Researcher: The target is adenine methyltransferase: MPFPKKKYQIIYADPAWTFRTYSSKGQKRSAIRHYNTLSINDICNLPISDISDDNCTLFLWAIDTMLPEAFRVIEEWGFTYKTVGFTWVKQNINSDGYFTGMGYWTRCNPEQCLLATKGKPKRISKSVKQLVISKRQEHSKKPDIIRDNIVELCGDKTRIELFARQRVDGWDSWGDEI

The starting minibinder is: MSEEVKERLREIYRQYQAGELDEDELVEEIARALKAGGYLPQELTDREAIGIMFHVASEHTEPKELVDWLLSQQ

The predicted pose of the binder on its target:
């Protein structure tokens, strides 16, 4: 899928370093349903400069064990890491408790959305909170409220979601699953 | 999923049940089996492969659930 011929002031990405797997026809229970050979190098080499405005804010979901690689992706895409923009704490679907996942060394819960900038983009709200607590949904799906929080923080600017799983009003979308 | 990889997954789980592997070693061996079988890129470190595995299989809370889910994959 080619990149749009357009410049964006906001880029939001959840790179799905998905299993290379055989999918059954109609099987949609997990992100393993399609093949991805995108290595860290392939992700780094995506032509993000073709679609990033001179003043651009990047929001990048990271996998805990791959934080070093996420920082490399930010740098190779031409951005400077600033902070963790959002920390998503997952609640159980059917109770008030917090999800306790299987993990490596520790039991997992939170996911981090890193914030990075290129040039000098400006926030327009001082009130957007880093902490997001919400119930888990389908596998790997991030909370829809994050898109609204990004717009509240950064303003109504040109914006694209990379590796998108759905089309959302106000966002251009790029990804295998749309 | 190939029968070769499935048989390896069953052996890894048997070793875990027998106390020959702890839970972290089980996770490492599963990730290596998936790389060797071509289900994860072979250039990944074990740490990276583990992260991707859990990203895809995020709802599982115990080793048995993870292994059973993987064995159910085609």
């Amino acid at each position: 899928m080619p990149f749009p011929k357009k410049k964006y002031q906001i880029i939001y990405a959840d790179p799905a370093w998905t299993f290379r797997t055989y999918s059954s026809k109609g099987q949609k229970r997990s992100a393993i349903r399609h093949y991805n050979t995108l290595s860290i190098n392939d992700i780094c080499n995506l032509p993000i400069s073709d679609i990033s405005d001179d003043n651009c804010t990047l929001f990048l979901w990271a996998i805990d064990t791959m934080l070093p690689e996420a920082f490399r992706v930010i740098e190779e895409w031409g951005f400077t890491y600033k902070t963790v923009g959002f920390t998503w704490v997952k609640q159980n679907i059917n109770s008030d408790g917090y999800f306790t996942g299987m993990g490596y060394w520790t039991r997992c819960n939170p996911e981090q959305c890193l914030l990075a900038t290129k040039g000098k983009p400006k926030r327009i709200s001082k009130s957007v909170k880093q902490l997001v607590i919400s119930k888990r949904q389908e596998h790997s799906k991030k909370p829809d409220i994050i898109r609204d929080n990004i717009v509240e923080l950064c303003g109504d600017k040109t914006r694209i979601e990379l590796f998108a799983r759905q089309r959302v009003d106000g966002w251009d979308s790029w990804g295998d699953e749309i | 999923m190939s029968e070769e990889v499935k048989e390896r997954l069953r052996e890894i789980y048997r070793q875990y049940q027998a106390g020959e592997l702890d839970e972290d070693e089980l996770v490492e061996e599963i990730a290596r089996a998936l790389k060797a079988g071509g289900y994860l890129p072979q250039e990944l470190t074990d740490r990276e492969a583990i992260g991707i595995m859990f990203h895809v299989a995020s709802e599982h809370t115990e080793p048995k659930e993870l292994v059973d889910w993987l064995l159910s994959q085609q």

Modeller: All structures and binding outcomes here are computed, not measured.

Researcher: The first mutant has E23L and E48R. In helix 2, E23 touches target M102 and pairs with R107; in helix 3, E48 lies against target M66 and E69. Is it a poorer binder than the start?

Modeller: No, it is predicted to be equivalent, so the start remains the current lead. The binder shifts, and R48 forms a salt bridge with target E69 while L23 gives up the one with R107. The two may cancel.

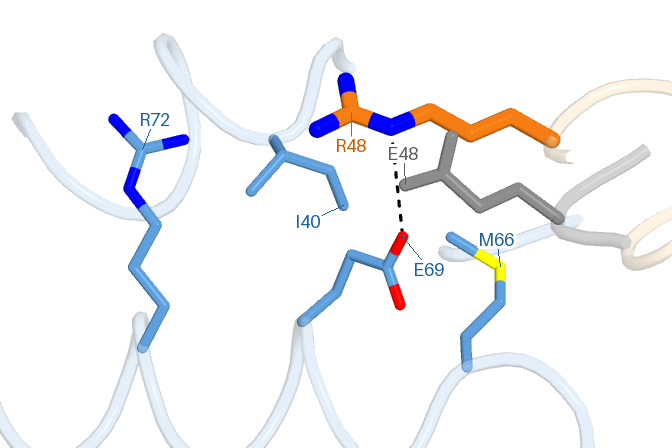
E48R near target I40, M66 and E69, with old side chains gray, new ones orange and target residues blue. Only one of the repeated predictions is pictured each time, with dashes for its possible hydrogen bonds; the description keeps to bonds found in a majority of the models.

Researcher: Judge L40M with S58P. Loop residue L40 rests on target F19, and helical S58 grazes target F99 and S140. Does binding drop?

Modeller: No, predicted binding holds steady. Neither new residue keeps a stable contact, but binder E59 gains a salt bridge to target K90, perhaps compensating.

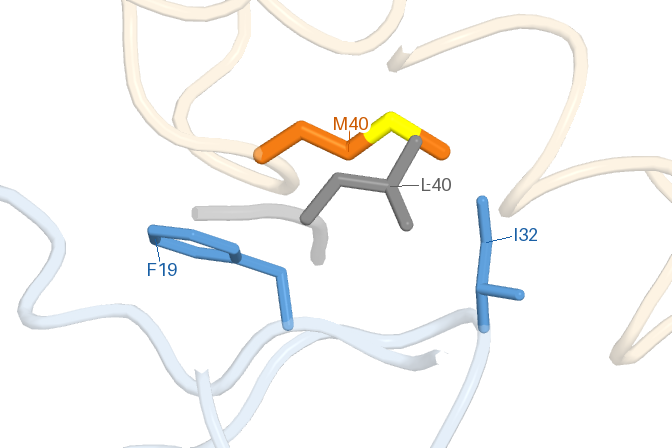
L40M beside target F19 and I32.

Researcher: In helix 3, V56 contacts target T18 and F19, while E59 brushes target F99, R136 and H139. Is V56A with E59Q stronger, weaker or unchanged?

Modeller: Unchanged, by prediction. Alanine still reaches target F19 and glutamine only skims F99, so apparently little is lost.

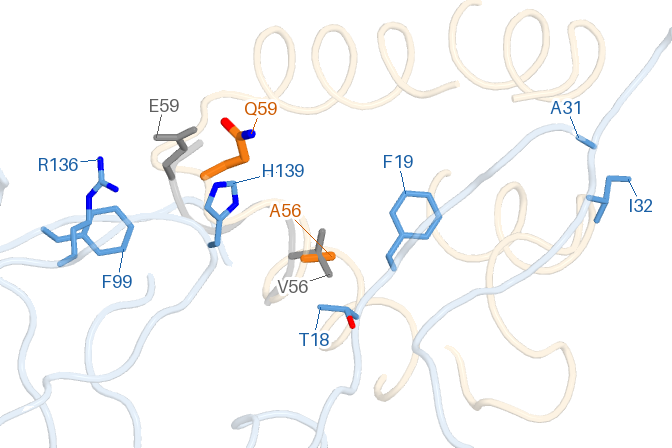
V56A and E59Q with target T18, F19, F99 and R136.

Researcher: V27, in helix 2, lightly meets target M102 to Y104, and E48 faces the like charge of target E69. Does V27L with E48K improve binding?

Modeller: No, predicted binding is on a par. L27 sits against target M102 and K48 pairs with E69, but the binder moves and loses hydrogen bonds to target Y104 and W105. Again, a positive charge at 48 brings no net gain in this company.

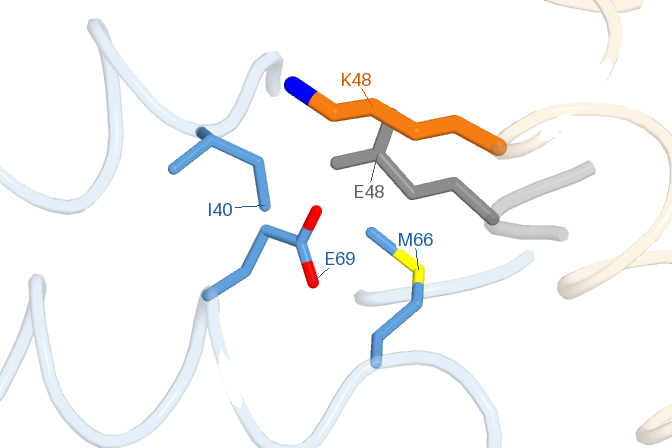
E48K near target I40, M66 and E69.

Researcher: Next are R47H and T61Y. In helix 3, R47 hydrogen-bonds to target T65 and pairs with E69; loop residue T61 bonds through its backbone to target R107. Is this a poorer binder?

Modeller: No, it is predicted to bind better and becomes the current lead. Y61 keeps the backbone bond and lays its ring against target F99, while H47 makes only glancing contact. Aromatic packing is a plausible cause, though both substitutions arrive together and the binder repositions.

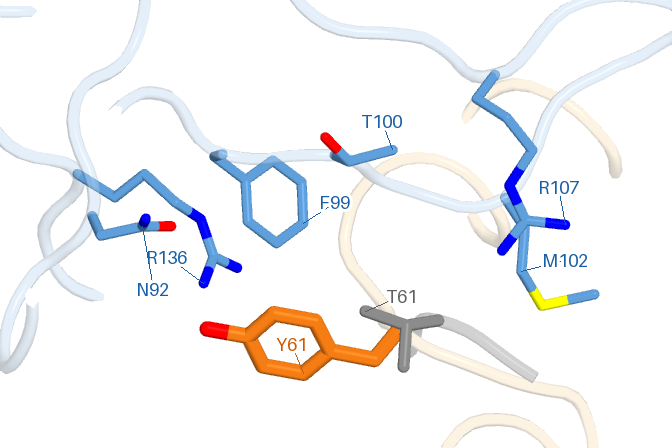
T61Y among target F99, T100 and R107.

Researcher: Judge L40G, E43Y, F54N and S58R together. L40 touches target F19, loop residue E43 hydrogen-bonds to target S39, F54 in helix 3 covers target G103 and Y104, and S58 meets target C108. Does binding drop?

Modeller: Yes, the prediction falls. R58 pairs with target D64 but approaches the positive K90. G40 and N54 offer less nonpolar surface, and Y43 loses target S39. Those losses may outweigh the new salt bridge.

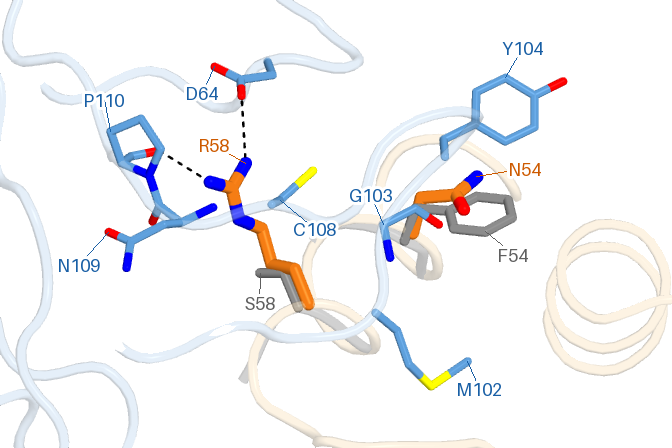
S58R and F54N near target D64, G103, Y104 and C108.

Researcher: Loop residue L44 touches target S39, E48 sits by target M66 and E69, and loop residue H60 bonds backbone to backbone with target M102. Is L44D with E48Q and H60F stronger, weaker or unchanged?

Modeller: Stronger, as modelled, making it the current lead. D44 hydrogen-bonds to the backbone of target I40, Q48 replaces repulsion with a hydrogen bond to E69, and F60 retains the backbone link. The polar additions probably help, though none is tested alone.

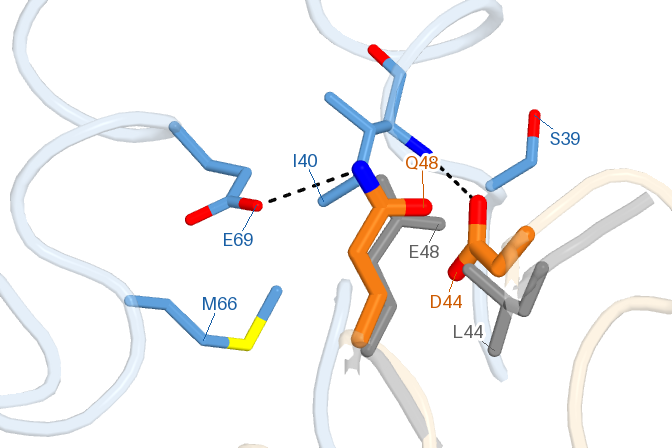
E48Q and L44D with target S39, I40, M66 and E69.

Researcher: E43 bonds to target S39, and Q73, near the binder's end, touches target I32. Does E43L with Q73R improve on the current lead?

Modeller: No, predicted binding declines. Both contacts go, and as the binder shifts, its P41 and D44 also stop packing against target S39. Like tyrosine earlier, leucine fails to keep the bond from position 43, which may help anchor this loop.

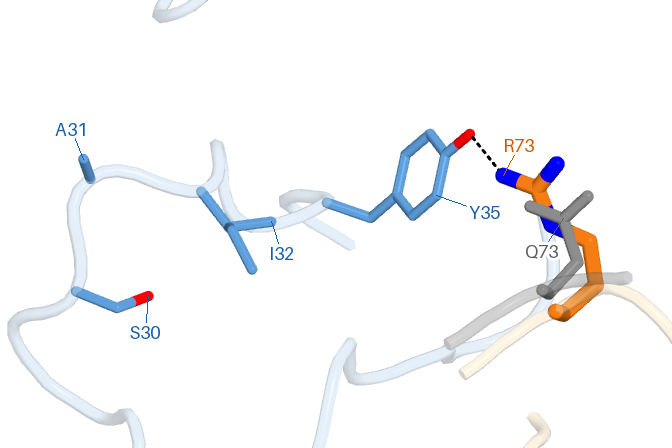
Q73R near target I32 and Y35.

Researcher: Now E59M, F60T, Y61W and L70F. E59 pairs with target R136, F60 bonds to target M102, and Y61 engages target F99 and R107. L70, in helix 4, has no stable contact. Is this a poorer binder?

Modeller: Yes, it is predicted to be poorer. F70 reaches target F19 and T60 keeps its backbone bond, but M59 forfeits the salt bridge and W61 loses the bond to target R107. Those missing polar links may be responsible.

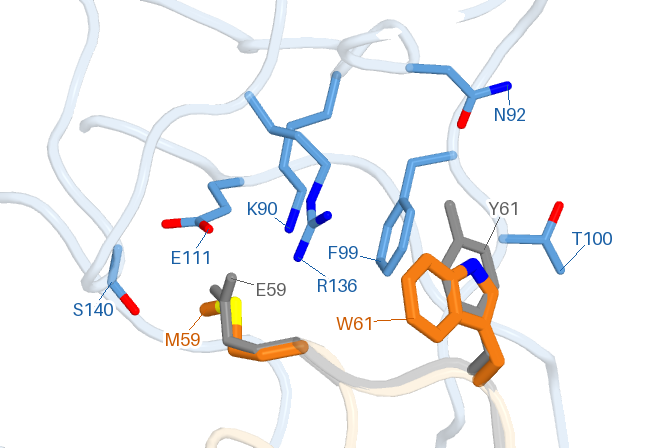
E59M and Y61W among target K90, F99, R136 and S140.

Researcher: Judge D24L, G38N and Q48L. In helix 2, D24 touches target Y104 and bonds to the W105 backbone. Loop residue G38 bonds to target H34, and Q48 to target E69. Does binding drop?

Modeller: Yes, computed binding drops. N38 switches to the backbone of target Y35, and both leucines keep packing but lose the hydrogen bonds. Leaving target E69 against a nonpolar side chain could be costly.

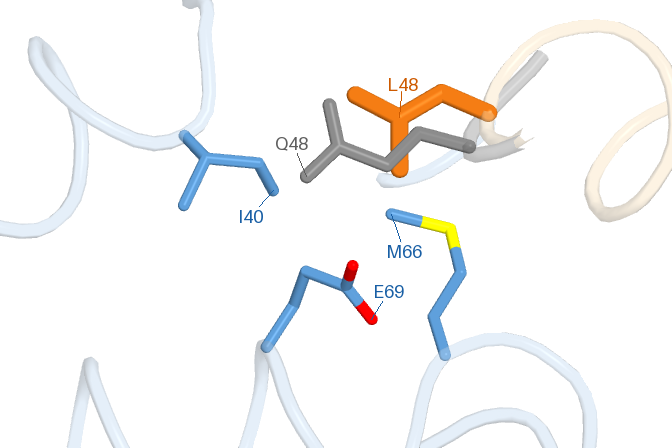
Q48L beside target I40, M66 and E69.

Researcher: L34 in helix 2 touches target F19, F54 covers target G103 and Y104, and both F60 and helix 4's L66 meet target M102. Is L34Y with F54Q, F60W and L66K stronger, weaker or unchanged?

Modeller: Far weaker, by prediction. No reliable bound arrangement emerges, so contacts cannot explain it. Putting polar groups in place of nonpolar ones may disrupt the interface or the binder's own core.

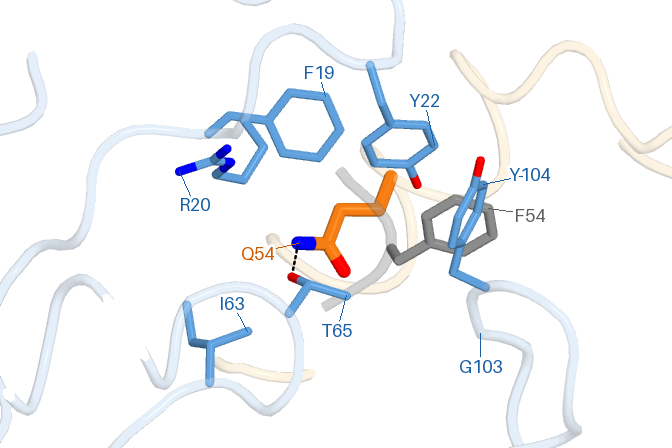
F54Q with target T65, G103 and Y104.

Researcher: M1 touches target I32, E23 pairs with target R107, I50 in helix 3 rests on target Y104, and S58 skims the area around target C108. Does combining M1I, E23K, I50K and S58Y improve binding?

Modeller: No, predicted binding declines. I1 keeps its contact, K23 trades the salt bridge for a bond to the target M102 backbone, and Y58 reaches target D64 and G103. Binder K50 and E28 both lose target Y104. Added positive charge near target R107 may contribute.

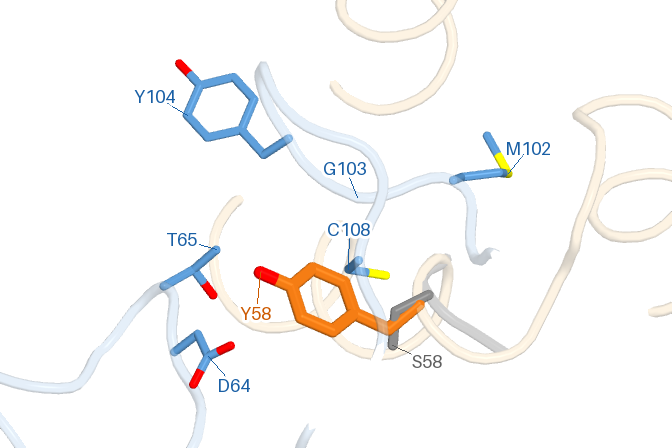
S58Y near target D64, G103 and C108.

Researcher: In helix 3, I52 nestles against target W17, T18 and M66, and A57 touches target M102. Y61 lies on target F99. Is I52Q with A57M and Y61M a poorer binder?

Modeller: Yes, poorer in the prediction. Q52 adds hydrogen bonds to target W17 and T18, and M57 extends to G103, but M61 loses F99. Giving up aromatic packing and placing an amide in a largely nonpolar site are both plausible costs.

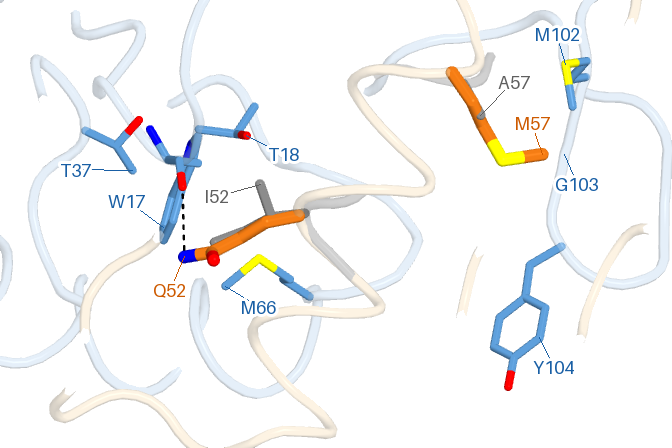
I52Q and A57M with target W17, T18, M66 and M102.

Researcher: Judge E28I with F54W. E28, in helix 2, hydrogen-bonds to target Y104, which F54 also touches. Does binding drop?

Modeller: No, it is expected to hold steady. W54 spreads across target M102, G103 and Y104, while I28 disengages and the links to target W105 and from E23 to R107 disappear. The larger ring may offset these losses.

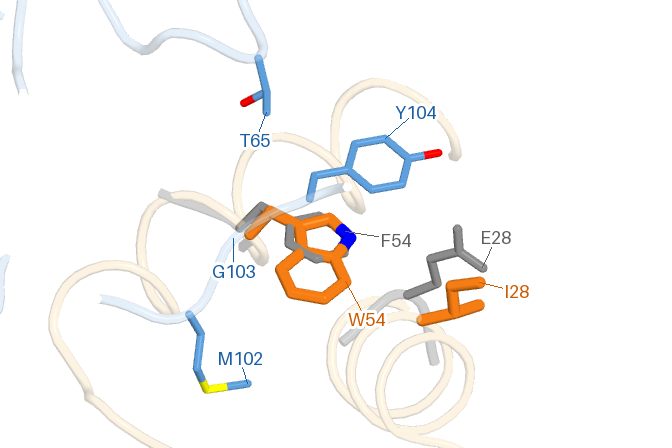
F54W and E28I near target M102, G103 and Y104.

Researcher: E23 pairs with target R107, and D24 meets target Y104 and W105. H47 has no lasting contact, and loop residue E62 grazes target M102. Is E23D with D24V, H47R and E62D stronger, weaker or unchanged?

Modeller: Stronger, as predicted, so it becomes the current lead. The restored R47 pairs with target E69, V24 rests on Y104, and both aspartates merely brush M102. Binder Y61 also gains target T100. The salt bridge may help, but several polar links vanish, so contacts explain this only partly.

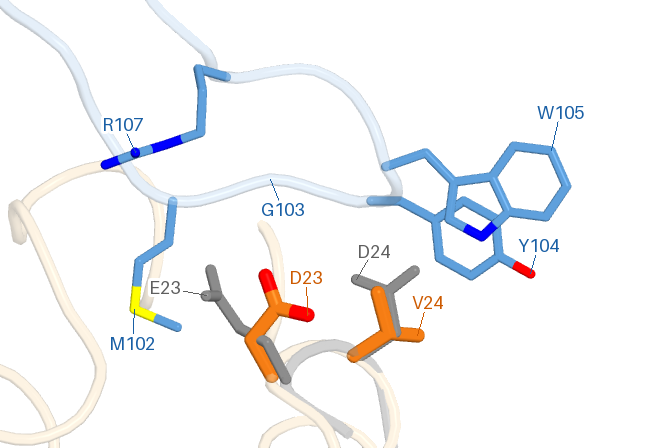
D24V and E23D near target M102, Y104, W105 and R107.

Researcher: Which design is best overall?

Modeller: That last mutant, predicted to bind far better than the start. It carries E23D, D24V, L44D, E48Q, H60F, T61Y and E62D: MSEEVKERLREIYRQYQAGELDDVELVEEIARALKAGGYLPQEDTDRQAIGIMFHVASEFYDPKELVDWLLSQQ

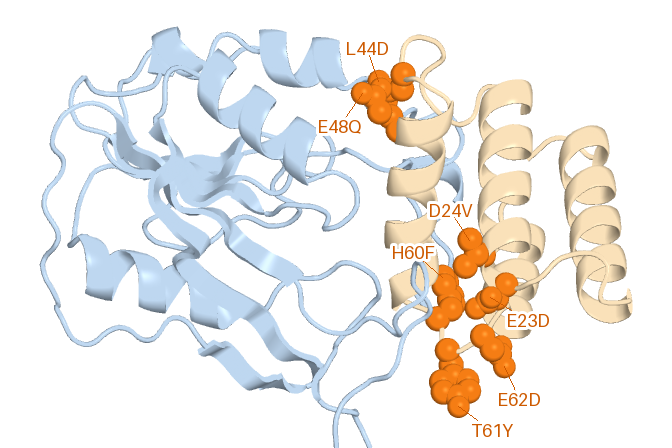
The final complex, with the target pale blue, the binder pale orange and side chains that differ from the start as orange spheres.

Researcher: What does this target want from a binder?

Modeller: The predictions favor nonpolar packing bordered by matched polar groups, though the grouped substitutions leave individual roles uncertain. Binder L34, L40 and I52 cover target W17 to F19, an aromatic at 54 covers G103 and Y104, and A57, P63 and L66 surround M102. Positions 60 and 61 supply backbone bonds, with tyrosine preferred at 61, by target F99 and T100.

Around these, they favor binder E43 and D44 at target S39 and I40, R47 and Q48 at target E69, and E59 at target K90 and R136. They argue against polar replacements at 52, 54 or 66, nonpolar ones at 43 or 48, and bulky residues at 58.